Student: Which surface of the target, a DksA C4-type domain-containing protein from Streptomyces, does this antibody Fv cover? These are the sequences.

Target: MSDMPSHLDLLRFLERVQLQQLDQTRRWIAAEEARQAEIAARQPPPPPPDWVITAGRGPALPGTAGARTVHVGGCGMAHGTSRPVTRDQALRAITVEDVPPCQYCRPDSELGVLD

Starting design: VH: EVQLVESGGGLVQPGGSLRLSCAASGFTSFPLRINWVRQAPGKGLEWVGEITKSGDSVTTHYAESVKGRFTISRDDSKNSLYLQMNSLKTEDTAVYYCARTIGIRLPSGSYIYILGPWGQGTTVTVSS VL: DIVMTQTPLSLSVTPGQPASISCKSSQSLVDSDGNTFLNWVLQKPGQSPQRLIYEGSNRYSGVPDRFSGSGSGTDFTLKISRVEAEDVGVYYCMQLYGLPTFGQGTKLEIK

In silico complex, binder last:
């Protein structure tokens, strides 16, 4: 039969148990952090912008270089440099700035312009 | 570039008639709502009338001062609208402008209207 | 018909000074959704009218930011923070709530 443990032996045993529990908790935290990182990495790509304005490359003809056109986001006719815009910016471009809407995707109809 | 160009102004005697034209160019489609606005010499702007197209329906409205004497029409094949002025009076002497109004249906379902482009004007003189 | 009343009818301003033009309508120009049907138009000497402000406070393309519109209901104001020589002309308020009507115009001149 083993002898009775001293008070110091009991305190040292308790310390080992608490350190093991702390280590277990730290492993659970690390696993949870890894799981959250995996979930974030699997987030779907952001959807395309709803609206874009393109600056065309400009034809060779003078006076048409840099002409802007408004498109619905994802329009296949949106060639050249494009920038995403808000609904209000697209609407202002068509109605206030007289930027032509794309004939193919018809952002003017999608924006509620009555023409 | 978008453009509205008025034509057909001139000198006419009281009781006479004259037809003004407003030619639209540079628009993706012919505007659905166009106004005639006039300005007598040295005076302010006065709305004369409007023509609006909704689907196949065409609607016109006129200021009381010209109702029954003036008629607005449109010819979509020529991208033009017309102001037929009959029984002209000296007080009809003015510069006549056409001006687009842009209608917008908002996501809320309400409609708003804002000013579009103006033309350069054509002068009508009604004098003996 | 909606009556539009402008004050003052004439305004003479030293260059660089502010200007303020009031427009009052005979009925509210704001609909139940809060849309405002008040517009401002400028006619420079010898020119056709040009668009300045739509829906009470929004500037058209090419309008300098020294122009600002404000107001609601029946009371509207056009402010020019620093008047320049190119601002000379006649300013009209115009409503598109009903059949269009204009204010009498405010002639802006440089002292």
């Amino acid at each position: 039969m083993s002898d009775m443990p001293s008070h110091l032996d009991l305190l040292r045993f308790l310390e080992r148990v608490q350190l093991q529990q702390l280590d277990q908790t730290r492993r659970w935290i690390a696993a949870e952090e890894a799981r959250q990182a995996e979930i974030a990495a699997r987030q779907p790509p952001p959807p395309p912008p709803d609206w874009v304005i393109t600056a065309g490359r400009g034809p060779a003809l003078p006076g048409t270089a840099g002409a802007r056109t408004v498109h619905v986001g994802g329009c296949g006719m949106a060639h050249g440099t494009s920038r995403p815009v808000t609904r209000d910016q697209a609407l202002r471009a068509i109605t206030v700035e007289d930027v032509p809407p794309c004939q193919y995707c018809r952002p003017d109809s999608e924006l509620g312009v009555l023409d | 570039e978008v453009q509205l160009v008025e034509s057909g102004g001139g000198l006419v005697q009281p009781g006479g008639s004259l037809r003004l034209s407003c030619a639209a160019s540079g628009f993706t489609s012919f505007p659905l709502r166009i106004n005639w606005v006039r300005q007598a010499p040295g005076k302010g702007l006065e709305w004369v009338g409007e023509i609006t197209k909704s689907g196949d329906s065409v609607t016109t409205h006129y200021a009381e001062s010209v109702k029954g004497r003036f008629t607005i029409s449109r010819d979509d094949s020529k991208n033009s609208l017309y102001l037929q002025m009959n029984s002209l009076k000296t007080e009809d002497t003015a510069v006549y402008y056409c001006a687009r109004t842009i209608g917008i249906r908002l996501p809320s379902g309400s409609y708003i209207y804002i000013l579009g482009p103006w033309g350069q004007g054509t002068t009508v003189t009604v004098s003996s | 018909d909606i009556v539009m009343t402008q004050t003052p009818l004439s305004l003479s301003v030293t260059p660089g000074q502010p200007a303020s033009i009031s427009c009052k309508s005979s009925q509210s120009l704001v609909d139940s959704d809060g849309n405002t049907f008040l517009n401002w138009v400028l006619q420079k000497p010898g020119q056709s009218p040009q668009r300045l402000i739509y829906e009470g406070s929004n500037r058209y393309s090419g309008v300098p930011d020294r122009f600002s519109g404000s107001g609601s209901g029946t009371d509207f104001t056009l402010k020019i923070s620093r008047v320049e020589a190119e601002d000379v002309g006649v300013y009209y308020c115009m409503q598109l709530y009903g059949l269009p009507t204009f204010g009498q115009g405010t002639k802006l001149e440089i002292k």

Tutor: It covers the C-terminal region: a helical face bearing Arg87, Leu91, Arg92, Thr95 and Val96, the following loop with Glu97 and Asp98, and the tail ending in Leu114 and Asp115. Every structure and binding effect we discuss is predicted by computer, and none is measured. HC and LC mark the binder's heavy and light chains, each numbered sequentially.

Student: The first trial changes HC arginine 105 to serine, in CDR-H3. What happens?

Tutor: The predicted effect is negative, so the starting design remains the parent, the best design so far. HC Arg105 makes a backbone-to-backbone hydrogen bond with target Gly112, whereas the serine variant cannot be placed reliably. Serine has the same backbone groups, so that bond alone doesn't explain the loss.

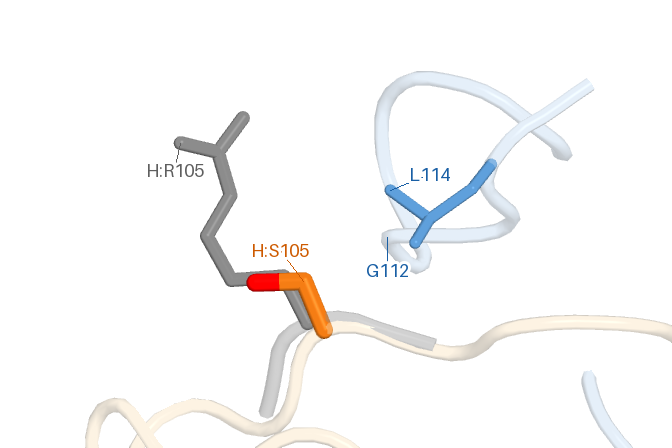
HC arginine 105 to serine near target Gly112 and Leu114, with the old side chain gray, the new one orange and target residues blue. Only one of the repeated predictions is pictured each time, with dashes for its possible hydrogen bonds; the discussion ignores those that don't recur across predictions.

Student: What about HC leucine 32 to glutamine, in CDR-H1?

Tutor: The modelled interface improves, and this becomes the parent. Leucine rests against target Leu114 and Asp115, with a backbone hydrogen bond to the latter. Glutamine touches both without that bond. A polar amide may suit the charged end of the target better, though the contacts don't establish why.

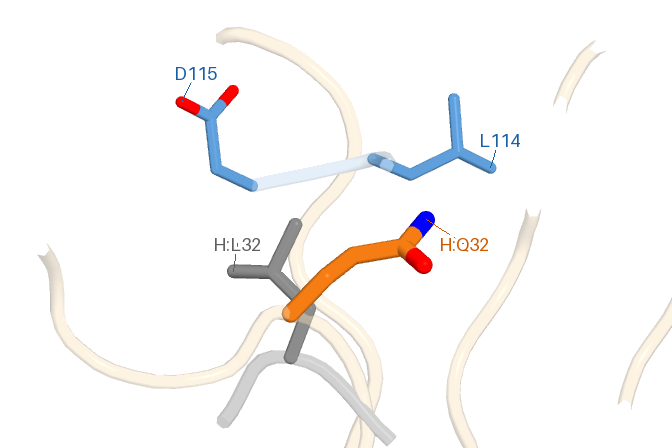
HC leucine 32 to glutamine, beside target Leu114 and Asp115.

Student: And HC isoleucine 104 to threonine, in CDR-H3?

Tutor: That brings a large predicted loss, so isoleucine stays. It lies against Leu91 and Thr95 on the target helix, while the threonine variant has no dependable modelled position. Threonine is also branched, but smaller and polar, which suggests that nonpolar bulk matters here.

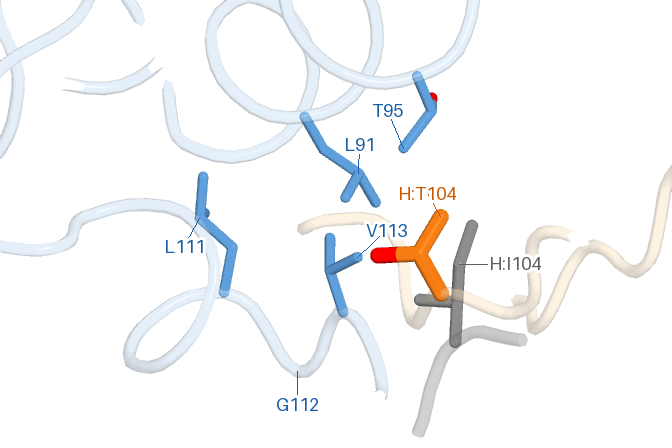
HC isoleucine 104 to threonine, overlaid on the parent's pose, with target Leu91, Thr95 and Leu111.

Student: In the same loop, how does HC tyrosine 111 to isoleucine fare?

Tutor: It is favored by the calculation and joins HC Gln32 in the parent. Both side chains contact target Leu114. Perhaps a compact aliphatic group fits that leucine better than a broad aromatic ring does.

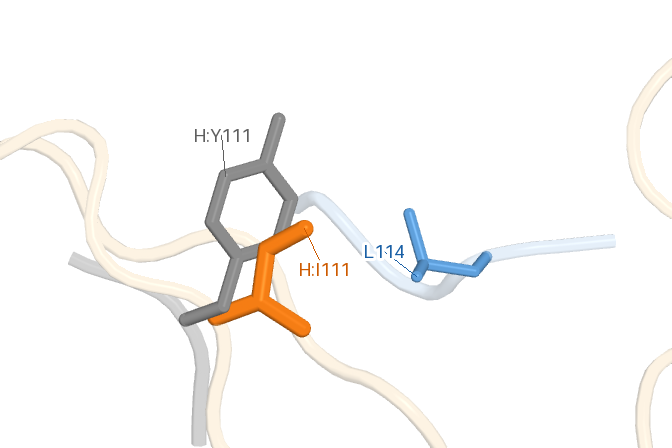
HC tyrosine 111 to isoleucine, next to target Leu114.

Student: What does HC glycine 103 to arginine do, also in CDR-H3?

Tutor: It is predicted to destabilize the complex greatly and is dropped. Glycine's backbone hydrogen-bonds to that of target Leu114. Arginine keeps this bond, presses against target Leu114 and Asp115, and adds a salt bridge and a backbone hydrogen bond to Asp115. HC Arg105 also gains contact with target Leu114. These additions don't explain the result. Possibly the loop needs glycine's small size or backbone freedom.

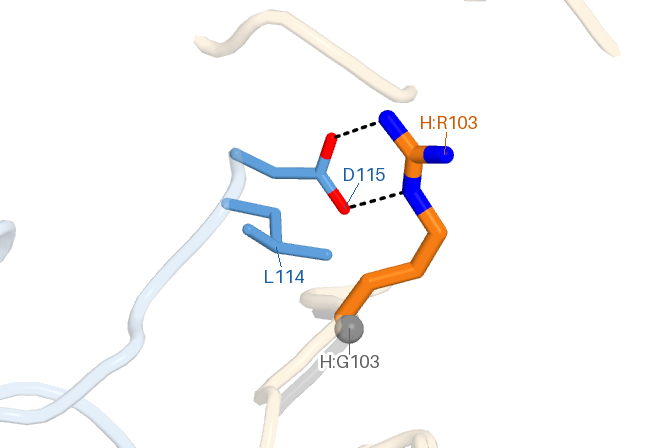
HC glycine 103 to arginine, with target Leu114 and Asp115.

Student: Suppose the mutation is HC isoleucine 111 to glycine?

Tutor: The modelled interface deteriorates sharply, and the parent keeps isoleucine. Glycine removes the side chain that meets target Leu114, and the binding arrangement becomes uncertain. Taken with tyrosine, this suggests the position needs a hydrophobic side chain, preferably of moderate size.

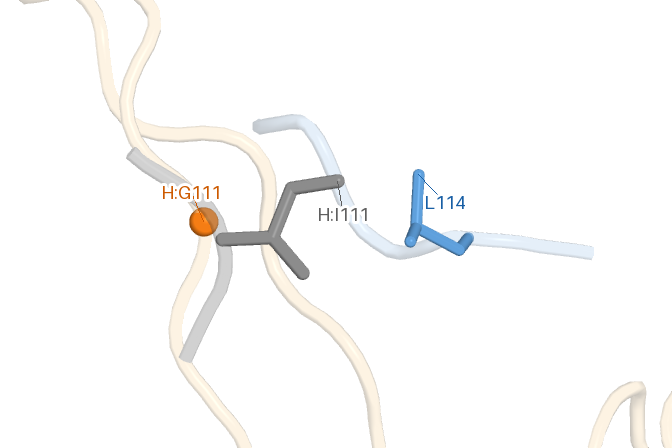
HC isoleucine 111 to glycine, near target Leu114.

Student: Over in CDR-L2, what comes of LC arginine 59 to glutamate?

Tutor: The prediction is essentially unchanged, so the parent stands. Arginine has a backbone hydrogen bond with target Arg92, while glutamate only grazes target Val96. Neither that bond nor the positive charge appears essential.

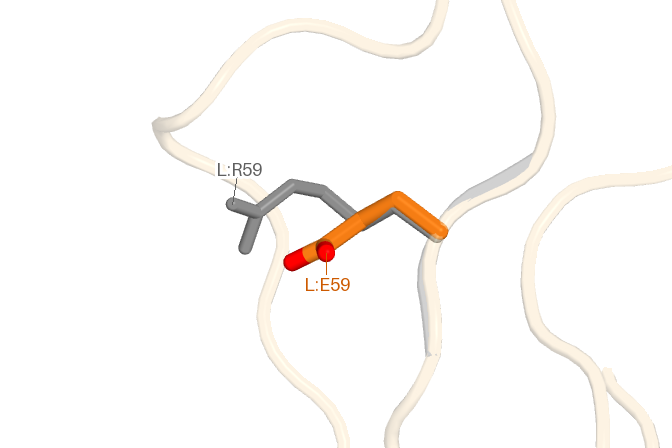
LC arginine 59 to glutamate, with no target residue near enough to be drawn.

Student: And nearby, LC serine 61 to glycine?

Tutor: The predicted effect is about neutral, and serine is retained. In the parent it sits against target Glu97. Glycine merely brushes target Val96 and Glu97, and HC Thr28 loses its contact with target Pro101. Those contacts seem to contribute little.

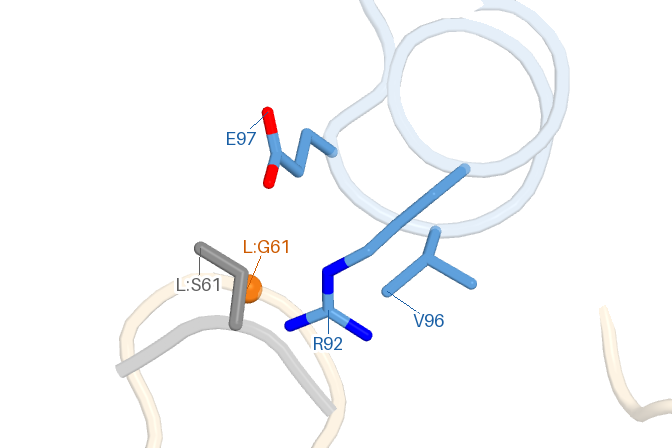
LC serine 61 to glycine, with target Arg92, Val96 and Glu97.

Student: Back in CDR-H3, what about HC isoleucine 104 to histidine?

Tutor: It is strongly disfavored by the calculation, leaving the parent as it is. Isoleucine's fit against target Leu91 and Thr95 gives way to an unreliable placement. Histidine has bulk, but its flat, polar ring is probably a poor substitute for a branched hydrocarbon.

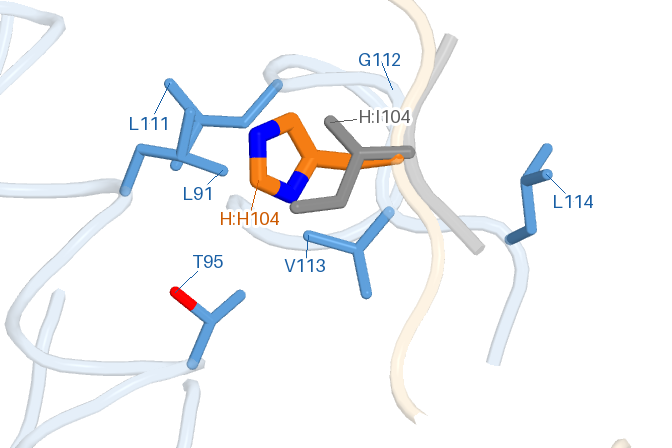
HC isoleucine 104 to histidine, among target Leu91, Thr95, Leu111 and Val113.

Student: How does the trial of HC isoleucine 114 to valine turn out?

Tutor: It gives a predicted loss and isn't kept. This CDR-H3 isoleucine leans on target Thr95, which valine, a carbon shorter, hardly reaches. The backbone hydrogen bond between LC Arg59 and target Arg92 also disappears. Reach may matter at this position.

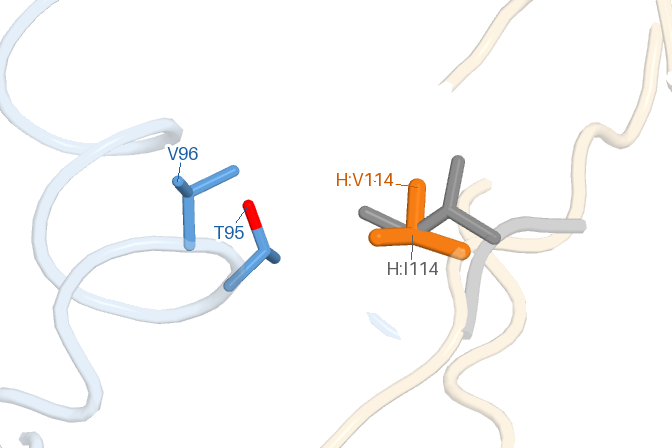
HC isoleucine 114 to valine, beside target Thr95 and Val96.

Student: And HC isoleucine 114 to arginine?

Tutor: This mutation is predicted to stabilize the complex, and it enters the parent alongside HC Gln32 and Ile111. Packing against target Thr95 is replaced by a hydrogen bond to it. Arginine plausibly combines ample reach with a polar tip that suits the threonine.

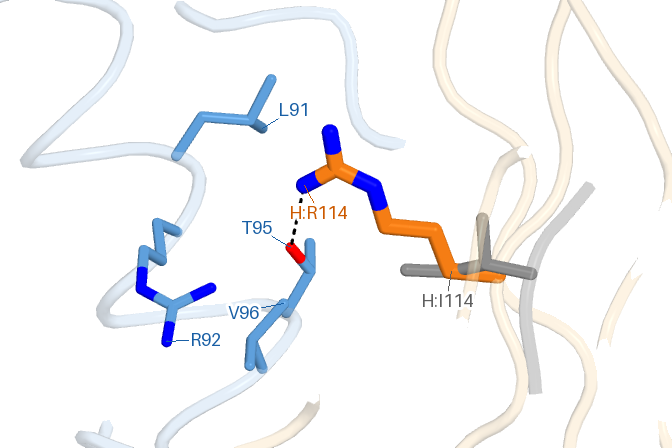
HC isoleucine 114 to arginine, with target Leu91, Arg92, Thr95 and Val96.

Student: What follows from HC isoleucine 104 to glutamine?

Tutor: The predicted effect is strongly negative, so isoleucine remains. Glutamine still meets target Leu91 but no longer Thr95, and HC Pro107 loses contact with target Arg87. Threonine, histidine and glutamine differ in shape yet all add polarity, so I infer that this site prefers a hydrophobic side chain.

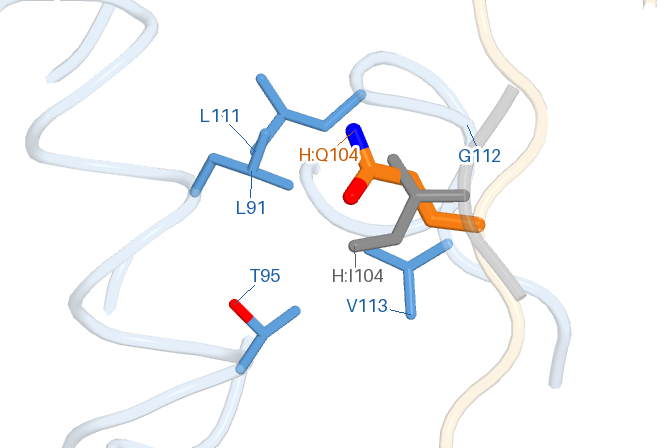
HC isoleucine 104 to glutamine, near target Leu91, Thr95 and Leu111.

Student: What happens with HC arginine 114 to histidine?

Tutor: The modelled interface deteriorates greatly, and arginine stays. Histidine also hydrogen-bonds to target Thr95, but HC Pro107 no longer rests on target Arg87, and LC Arg59 loses its backbone bond with target Arg92. The shorter side chain may make its bond only by shifting the surrounding interface.

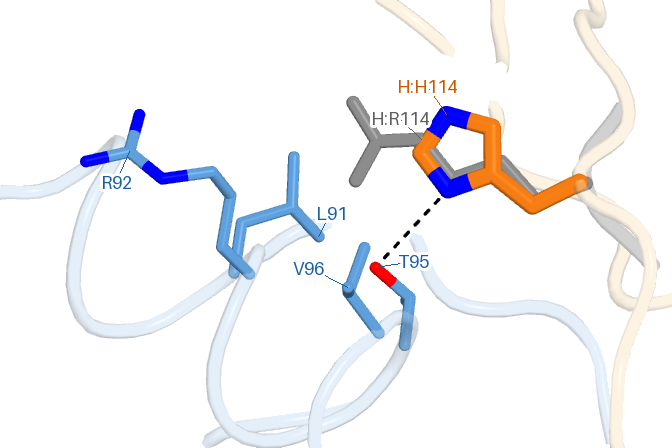
HC arginine 114 to histidine, with target Leu91, Arg92, Thr95 and Val96.

Student: And HC arginine 114 to glutamine?

Tutor: A large predicted loss results, and the parent is unchanged. The hydrogen bond to target Thr95 persists, while the one between LC Arg59 and target Arg92 goes. That bond also vanishes in the neutral LC Glu59 variant, so the contacts don't fully explain this drop. Arginine's length or charge may be what counts.

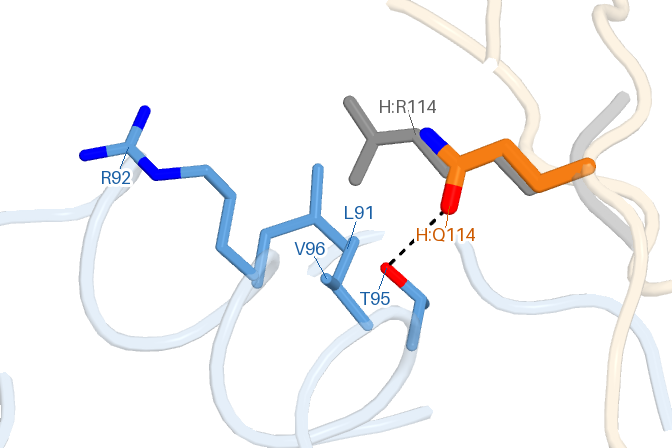
HC arginine 114 to glutamine, with target Leu91, Arg92, Thr95 and Val96.

Student: Which design is best overall?

Tutor: The one combining HC leucine 32 to glutamine, HC tyrosine 111 to isoleucine and HC isoleucine 114 to arginine. It shows a large predicted gain over the start, with moderate confidence in the modelled interface.

Final design: VH: EVQLVESGGGLVQPGGSLRLSCAASGFTSFPQRINWVRQAPGKGLEWVGEITKSGDSVTTHYAESVKGRFTISRDDSKNSLYLQMNSLKTEDTAVYYCARTIGIRLPSGSIIYRLGPWGQGTTVTVSS VL: DIVMTQTPLSLSVTPGQPASISCKSSQSLVDSDGNTFLNWVLQKPGQSPQRLIYEGSNRYSGVPDRFSGSGSGTDFTLKISRVEAEDVGVYYCMQLYGLPTFGQGTKLEIK

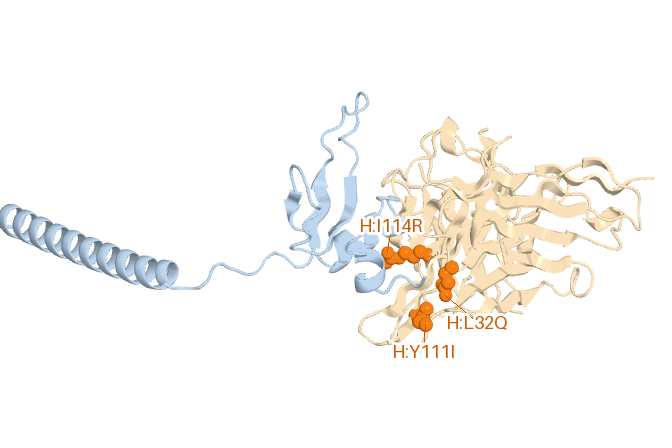
The whole final complex, with the target pale blue, the binder pale orange and side chains that differ from the start as orange spheres.

Student: So what does this target want from a binder?

Tutor: The predictions favor a CDR-H3 that holds both helix and tail. On the helix, they favor hydrophobic HC Ile104 against target Leu91 and Thr95, and long, positively charged HC Arg114 bonding to Thr95. Along the tail, they favor HC Gly103 and Arg105 pairing with the target backbone, aliphatic HC Ile111 against target Leu114, and polar HC Gln32 beside target Asp115. The light chain covers target Arg92 and Val96 through Asp98, with some tolerance at LC positions 59 and 61.

The calculations argue against polar replacements at HC 104, arginine at HC 103, serine at HC 105, glycine at HC 111 and shorter substitutes for HC Arg114, even where a substitute keeps a hydrogen bond or adds a salt bridge.